# A helical minibinder against an *Acinetobacter gerneri* DUF4253 protein

A tyrosine lay at the heart of the site, on a helix rich in acidic side chains. The target, a DUF4253 domain-containing protein from *Acinetobacter gerneri*, presented it among other aromatic and aliphatic residues bordered by carboxylates. All structures and binding outcomes described here were predicted by computation, and none was measured in an assay.

Target sequence: MKSELFKTLKLIFPELNQSTQPDDPSDFDALLIWVNATRQNIMKMDMDEPTENLDMSYPLIKNKINTDALAEKISDEIQEAYDHFQEGDHEQDLDHAYSYEDQMLQDIVFKNINEVADDLEMALFVIQAENPYWLLVPVDNEMNDQLLIVFNDIYDEEMPMIMFG

Starting minibinder, 91 residues: SREELLSIIESVIELAEELSDDIDPEIIERLKEIREEFKETGEVDLKEVLELIMEVLRAMRDNGDISLEIRQSFLKLIHAFFKFLRMIAEQ

Predicted starting complex, target first:
Amino acid sequence: MKSELFKTLKLIFPELNQSTQPDDPSDFDALLIWVNATRQNIMKMDMDEPTENLDMSYPLIKNKINTDALAEKISDEIQEAYDHFQEGDHEQDLDHAYSYEDQMLQDIVFKNINEVADDLEMALFVIQAENPYWLLVPVDNEMNDQLLIVFNDIYDEEMPMIMFG
Amino acid sequence: SREELLSIIESVIELAEELSDDIDPEIIERLKEIREEFKETGEVDLKEVLELIMEVLRAMRDNGDISLEIRQSFLKLIHAFFKFLRMIAEQ
Repeated sequence: MKSELFKTLKLIFPELNQSTQPDDPSDFDALLIWVNATRQNIMKMDMDEPTENLDMSYPLIKNKINTDALAEKISDEIQEAYDHFQEGDHEQDLDHAYSYEDQMLQDIVFKNINEVADDLEMALFVIQAENPYWLLVPVDNEMNDQLLIVFNDIYDEEMPMIMFG
Repeated sequence: SREELLSIIESVIELAEELSDDIDPEIIERLKEIREEFKETGEVDLKEVLELIMEVLRAMRDNGDISLEIRQSFLKLIHAFFKFLRMIAEQ
């Protein structure tokens, strides 16, 4: 019996029907290679360079999004957030500052991507890992809920998927 | 580790020196003093390092001529410093 995750991904990304699917749905590296074989459908947020490679995202490029302007907007918001960092709630607690800073970076990046996604009538999904992965999927309540269910049935403990927003 | 923090401090100094006319030279001098003290003793006030890094960032913001690439390079260094903080907290 084929995995419900593979079936769901083929419905979302029809080009996957033309590629050899992996054997094991719990092998994320193989899953990522397969889903991205023809087009970059799933992106990785590099926490060291959070605005890099936006121009590799197929949905952004296909829809002619100005990814340089998006990267600049995100960079400006990150700089502004750092400017206020020592004035904020985390000034006196250096031991916890890194946790707040990680969340701050992700919130800024994904908020900005989600604003673009809303304009494109797409939903933003985030796979929660140390360097998160993200993807844009057309808004379809049943399919969006199904993707969350079938992905998290396998990955909930290590890197759960959420729908941003 | 000692080498990781030294690398971050060195990179901050290098970027601050590229902005030399726009940054209070006492900030750069203090970073260099911290670097040398850390090399010699292994001791460093991490809160002071963070404060100096943020002063360099504020000087960058106040100078509208700073390229996006330089700003992004510095934001990367700030994130590297927070990763260092995570590493020592997890020991």

The binder engaged through its third and fourth helices, surrounding target Tyr82 with Met54, Leu57, Leu75, Ile78 and Phe82. Each candidate was built on the parent sequence, the best design up to that point, and its substitutions were kept only if it improved on that parent.

## p.Phe82Pro/p.Arg86Glu

Predicted affinity for p.Phe82Pro/p.Arg86Glu fell sharply, and the candidate could not be placed reliably. Binder Phe82 had nestled among target Tyr82, Phe85, Ala97, Tyr98 and Glu101, while Arg86 had paired with target Asp102 and Glu130. Proline probably disturbed the helix and glutamate probably repelled those acids, and either might have sufficed.

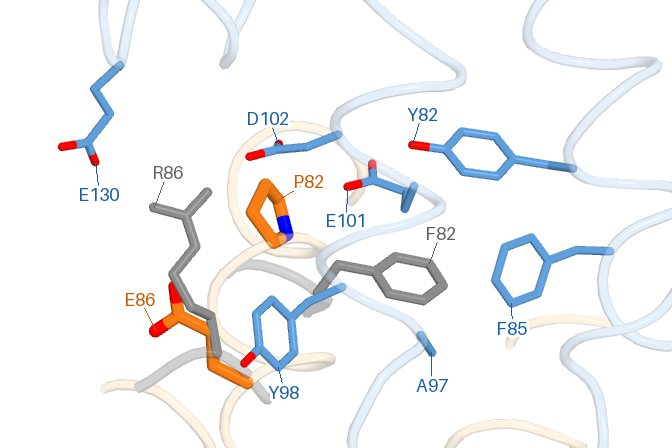
The p.Phe82Pro/p.Arg86Glu candidate is laid onto the parent pose near target Tyr82, Tyr98 and Asp102, with old side chains gray, new ones orange and target residues blue. These views use one predicted model apiece and draw its polar contacts as dashes; the text counts only contacts that most of the models share.

## p.Arg58Gln/p.Ile78Leu/p.Leu85Trp

The p.Arg58Gln/p.Ile78Leu/p.Leu85Trp candidate was expected to bind less avidly than the parent sequence. Binder position 58 lost its faint contact with target Asp83 and Gln86, while Leu78 preserved the contact with target Tyr82. The bulky Trp85 met target Tyr98, whereas leucine had met Leu94. Lost charge or altered packing could have been responsible.

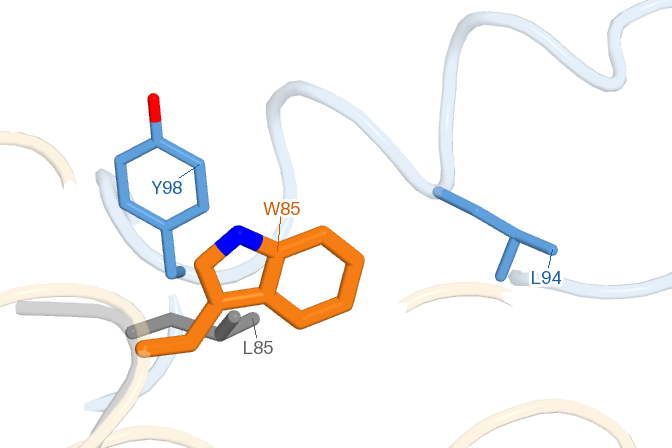
The p.Leu85Trp substitution is shown with target Leu94 and Tyr98.

## p.Met60Lys/p.His79Val/p.Phe82Thr

The computed verdict on p.Met60Lys/p.His79Val/p.Phe82Thr was a probable large loss of affinity, with no dependable binding geometry. Binder Met60 had been peripheral, but His79 had hydrogen-bonded to target Glu101 and the Met47 backbone. Valine's side chain could make neither bond, and threonine was presumably too small to replace the binder's Phe82 ring.

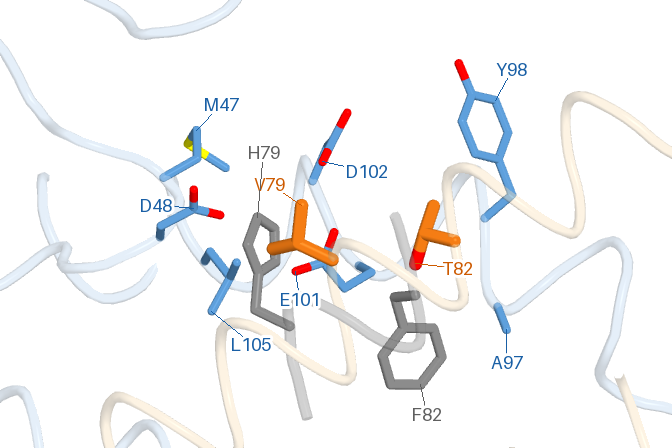
The p.His79Val/p.Phe82Thr substitutions appear beside target Met47, Tyr98 and Glu101.

## p.Lys47Glu/p.Leu50Ile/p.Leu57Ile

Predicted affinity for p.Lys47Glu/p.Leu50Ile/p.Leu57Ile dropped steeply. Binder position 47 lost its hold on target Leu94, although Ile50 gained one. Ile57 only grazed target Gln79 and Tyr82, against which leucine had rested. Looser packing there, or an added negative charge near an acidic target, may have caused the decline.

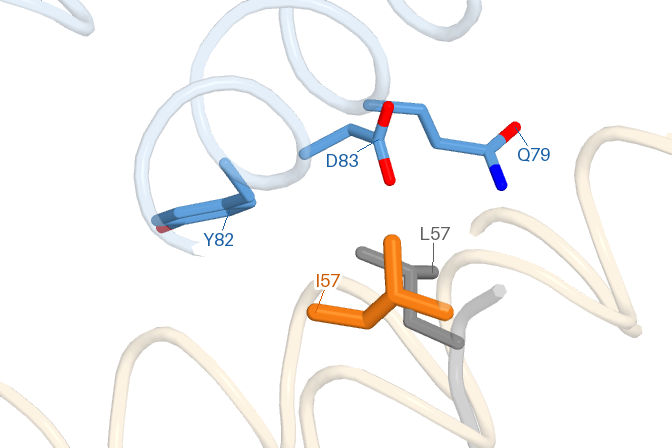
The p.Leu57Ile substitution is shown with target Gln79, Tyr82 and Asp83.

## p.Leu50Phe/p.Met54Val/p.Asp62Glu

The p.Leu50Phe/p.Met54Val/p.Asp62Glu candidate was expected to bind more avidly than the parent sequence, and replaced it. Binder Phe50 lay against target Phe85 and Gln86, in a loop that leucine had scarcely reached. The shorter Val54 largely withdrew from target Tyr82, and position 62 remained outside the interface. Binder Arg58 gained a salt bridge to target Asp83 and a hydrogen bond to its backbone. These additions plausibly outweighed the lost methionine contact.

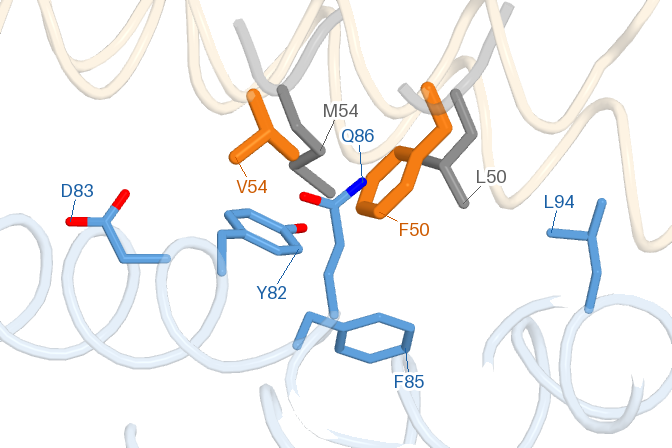
The p.Leu50Phe/p.Met54Val substitutions appear with target Tyr82, Asp83, Phe85 and Gln86.

## p.Lys47Tyr/p.Arg61His/p.His79Lys

For p.Lys47Tyr/p.Arg61His/p.His79Lys, the prediction pointed to much weaker binding. Binder Tyr47 spread across target His90, Glu91 and Leu94, and Lys79 formed salt bridges with target Glu101 and Asp102. However, His61 touched target Asp76 and lacked arginine's bridge to Asp83. The new contacts apparently could not repay the loss of that arginine, the ring at position 79, or both.

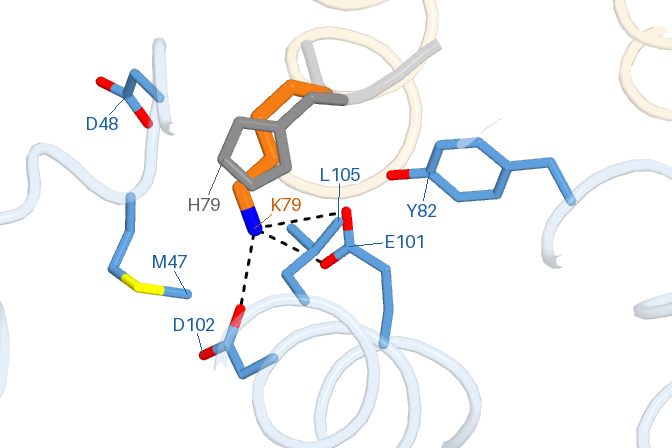
The p.His79Lys substitution is shown among target Met47, Glu101, Asp102 and Leu105.

## p.Glu51Asn/p.Glu55Asp/p.Leu75Ile

Predicted affinity for p.Glu51Asn/p.Glu55Asp/p.Leu75Ile rose, and all three substitutions were carried forward. Binder Asn51 turned a marginal contact with target Gln86 into a backbone hydrogen bond, and Asp55 brushed the same residue. Ile75 kept leucine's contacts with target Ser75, Ile78 and Gln79 but left Tyr82. Binder Phe50 shifted from target Gln86 toward Leu94. Removing a negative charge may have helped, but no substitution was tested alone.

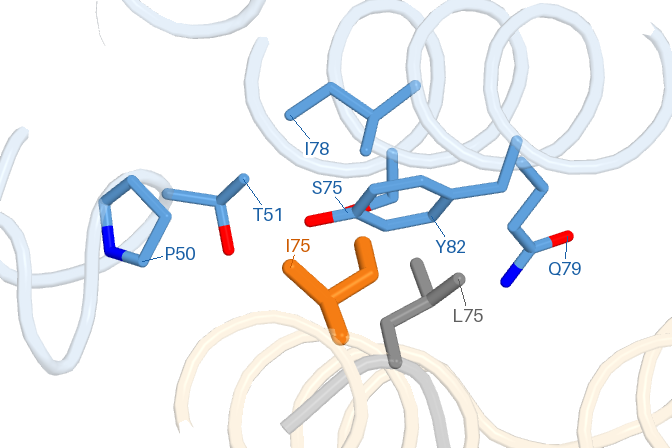
The p.Leu75Ile substitution appears with target Ser75, Ile78, Gln79 and Tyr82.

## p.Arg71Gln/p.Ile75Pro

The p.Arg71Gln/p.Ile75Pro candidate was modelled as binding far less avidly than the parent sequence. Binder Gln71 lacked arginine's salt bridge to target Asp76 and its hydrogen bond to Gln79. Pro75 retained only target Gln79, and binder Leu68 lost target Ala71 and Glu72. Having no amide hydrogen, proline probably distorted this stretch of the fourth helix.

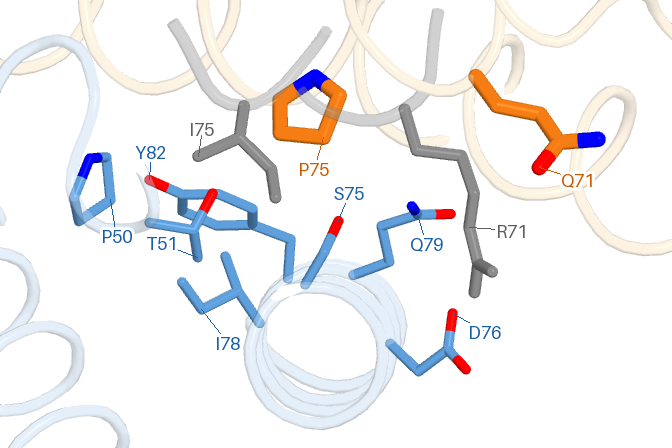
The p.Arg71Gln/p.Ile75Pro substitutions are shown near target Ser75, Asp76, Ile78 and Gln79.

## p.Lys47Gln/p.Arg71Asp

The computed verdict on p.Lys47Gln/p.Arg71Asp was a probable gain in affinity, and it became the parent sequence. Where lysine had only skimmed target Leu94, binder Gln47 settled against it and hydrogen-bonded to target Gln86. Binder Asn51 and Arg58 gave up their own bonds to that glutamine. Asp71 kept a hydrogen bond to target Gln79 but forfeited the bridge to Asp76. That bridge was evidently dispensable here, although the contacts did not show that the charge reversal itself helped.

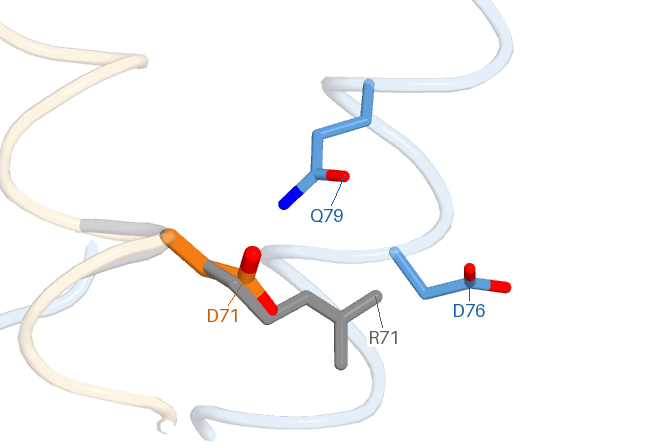
The p.Arg71Asp substitution appears beside target Asp76 and Gln79.

## p.Arg58Lys/p.Arg61Ser/p.Phe82His

Predicted affinity for p.Arg58Lys/p.Arg61Ser/p.Phe82His declined greatly, and the binder adopted a different pose. Its Arg58 had paired with target Asp83 and Glu87, and its Arg61 with target Asp76, Glu80 and Asp83. Neither replacement formed a salt bridge. Binder His82 left the aromatic cluster for target Met47, Asp48 and Glu101, suggesting that charged and nonpolar anchors had failed together.

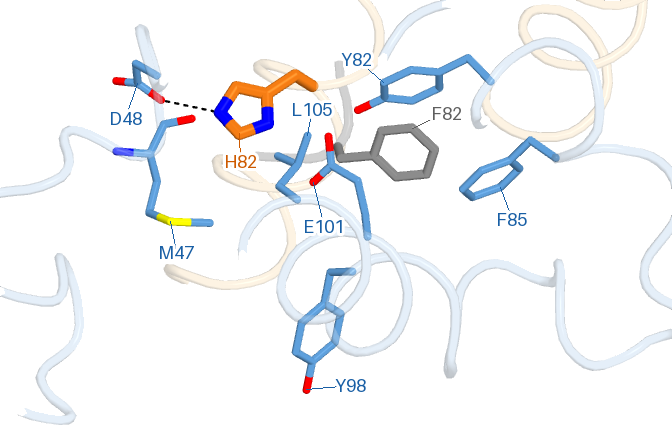
The p.Phe82His substitution is shown with target Met47, Asp48, Tyr82 and Glu101.

## p.Lys76Leu/p.Phe81Tyr/p.Arg86Met

The p.Lys76Leu/p.Phe81Tyr/p.Arg86Met candidate was expected to bind much less avidly than its parent, and yielded no trustworthy complex. Binder Lys76 and Arg86 had paired with target Glu49 and Asp102, respectively, as neutral side chains could not. Tyr81 also added a hydroxyl to a ring that had touched target Leu94. The lost charges offered a likely explanation.

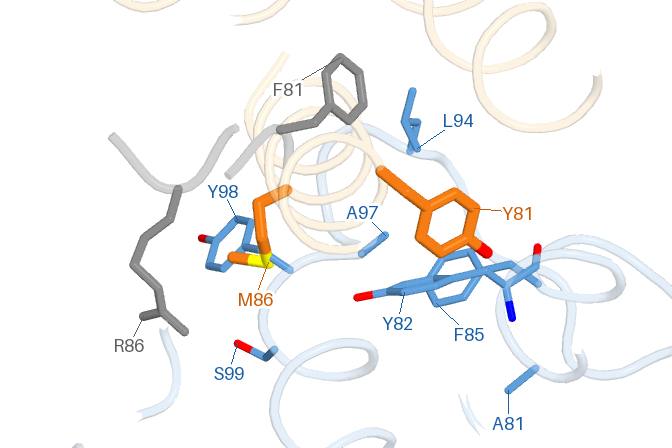
The p.Phe81Tyr/p.Arg86Met substitutions are laid onto the parent pose near target Leu94 and Tyr98.

## p.Leu46Gln/p.Phe81Pro

For p.Leu46Gln/p.Phe81Pro, the prediction suggested a large loss of affinity. The pose changed, bringing binder position 46 from the fringe of target Leu94 into a hydrogen bond with Thr20, outside the original site. Pro81 made no lasting contact where phenylalanine had met target Leu94, and may have bent the helix.

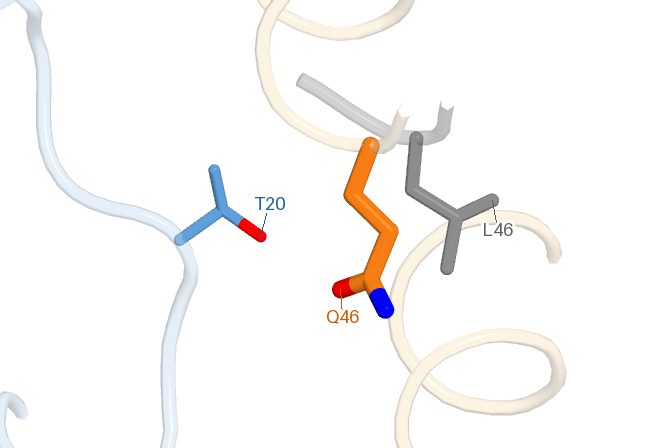
The p.Leu46Gln substitution appears beside target Thr20, with the old binder laid onto the new pose.

## p.Phe50Leu/p.Arg61Leu/p.Leu85Met

Predicted affinity for p.Phe50Leu/p.Arg61Leu/p.Leu85Met fell heavily, leaving the pose uncertain. Binder Phe50 had covered target Phe85, Gln86 and Leu94, the last shared with binder Leu85. Besides removing that ring, the candidate put leucine where arginine had faced a cluster of target carboxylates, probably a poor setting for a hydrocarbon.

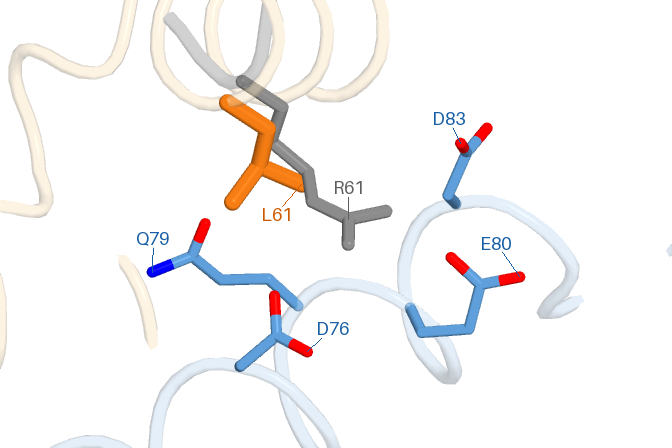
The p.Arg61Leu substitution is laid onto the parent pose near target Asp76, Glu80 and Asp83.

## p.Gln47Leu/p.Phe82Leu/p.Leu85Phe

The p.Gln47Leu/p.Phe82Leu/p.Leu85Phe candidate was predicted to bind far less avidly than the parent sequence. Binder Leu47 reached target His90 and Glu91 but lost the hydrogen bond to Gln86. Of the ring's former partners, Leu82 retained only target Glu101. Binder Phe85 added a contact with target Tyr98, but a nearby ring apparently could not make up for these losses.

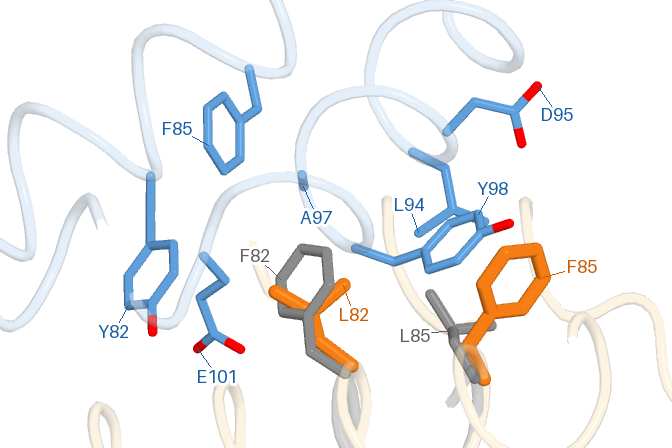
The p.Phe82Leu/p.Leu85Phe substitutions appear among target Tyr82, Leu94, Tyr98 and Glu101.

## p.Arg58Lys/p.Gln72Tyr/p.Lys83Arg

The computed verdict on p.Arg58Lys/p.Gln72Tyr/p.Lys83Arg was a probable steep loss of affinity. Binder Gln72 had hydrogen-bonded to the side chain and backbone of target Thr51, which tyrosine hardly reached. Lys58 kept the salt bridge to target Glu87 but not to Asp83, while Arg83 preserved the one to target Asp48. Binder positions 72 and 58 were thus the likelier causes.

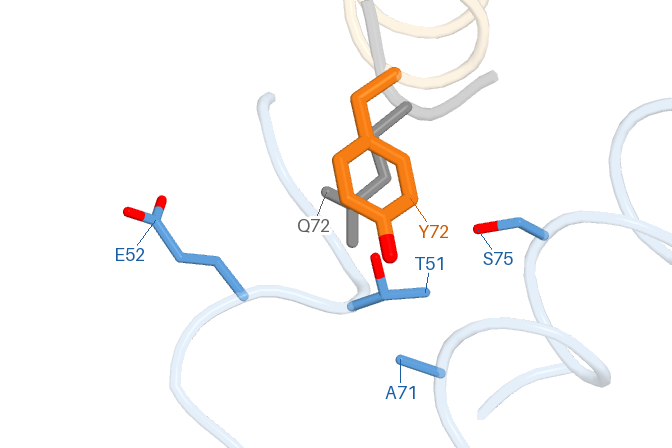
The p.Gln72Tyr substitution is shown with target Thr51, Glu52, Ala71 and Ser75.

## p.Gln72Tyr/p.Phe82Met

Predicted affinity for p.Gln72Tyr/p.Phe82Met dropped sharply. Binder Tyr72 leaned on target Ser75 without glutamine's bonds to Thr51. Met82 held target Ala97, Tyr98 and Glu101 but missed Tyr82, Phe85 and Leu94. A flexible chain seemed unable to span the pocket as the flat ring had, though either substitution could have dominated.

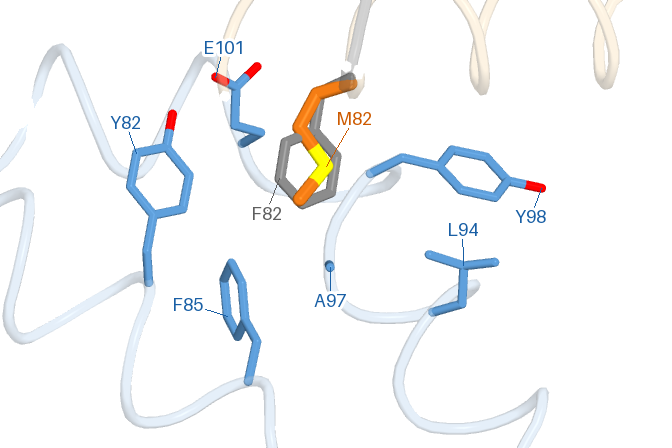
The p.Phe82Met substitution appears among target Tyr82, Phe85, Ala97 and Tyr98.

## p.Phe50Tyr/p.Gln72Asn

The p.Phe50Tyr/p.Gln72Asn candidate was expected to bind far less avidly than its parent, and no reliable pose emerged. One methylene shorter than glutamine, binder Asn72 may have fallen short of target Thr51. Alternatively, the new hydroxyl at binder position 50 may have fitted poorly against target Phe85, Gln86 and Leu94.

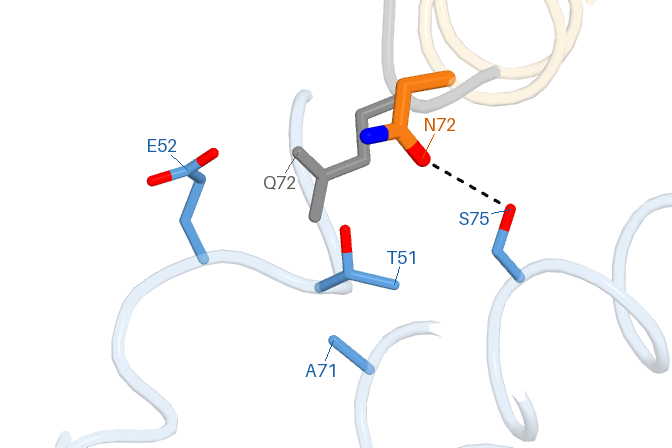
The p.Gln72Asn substitution is shown near target Thr51, Glu52 and Ser75.

## p.Gln47Glu/p.Ile75Leu

For p.Gln47Glu/p.Ile75Leu, the prediction indicated a large loss of affinity. Binder Glu47 stayed against target Leu94 but lost the hydrogen bond to Gln86. The restored Leu75 exchanged target Pro50 for Tyr82, while binder Leu57 lost target Tyr82 and Asp83. Because leucine had served at position 75 in earlier parents, the added charge was a plausible, though unproven, cause.

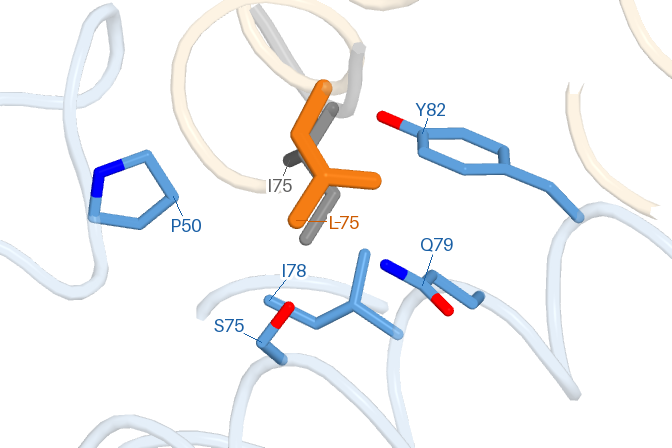
The p.Ile75Leu substitution appears with target Pro50, Ile78 and Tyr82.

## The resulting design

The best design was the candidate that introduced p.Lys47Gln/p.Arg71Asp, having inherited p.Leu50Phe/p.Met54Val/p.Asp62Glu and p.Glu51Asn/p.Glu55Asp/p.Leu75Ile. Its predicted binding was far better than that of the starting design, and its interface was modelled with confidence.

Final sequence: SREELLSIIESVIELAEELSDDIDPEIIERLKEIREEFKETGEVDLQEVFNLIVDVLRAMRENGDISLEIDQSFIKLIHAFFKFLRMIAEQ

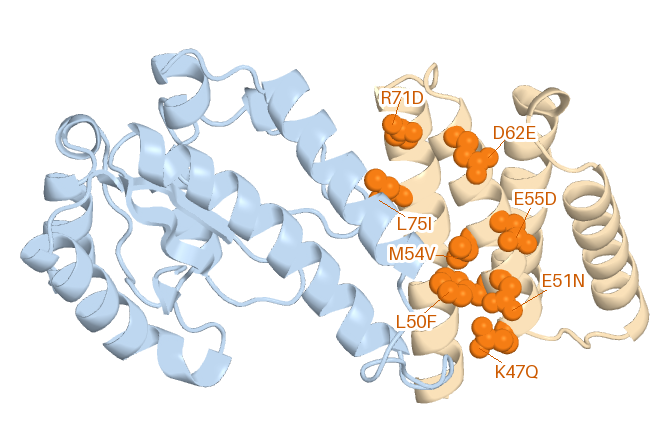
The whole final complex is shown with the target pale blue, the binder pale orange and side chains that differ from the start as orange spheres.

## What the predictions favored

Because substitutions always came in groups, preferences at single positions remained inferences. The predictions favored a nonpolar core built on binder Phe82, set among target Tyr82, Phe85 and Tyr98, and every candidate that replaced it fared far worse. Binder Phe50 extended this core toward the target loop, supported by Leu57, Ile75, Ile78, Phe81 and Leu85.

Around the core, they favored binder Arg58, Arg61, Lys76, Lys83 and Arg86 opposite the target's carboxylates. They also favored hydrogen-bonding side chains of suitable reach: Gln47 for target Gln86, Gln72 for target Thr51, and His79 for target Met47 and Glu101. Binder position 71 did not need a positive charge.

The predictions disfavored candidates that put proline in the fourth helix, placed glutamate at binder position 47, removed the charge of Arg61 or Arg86, or exchanged Gln72 for a shorter or bulkier side chain.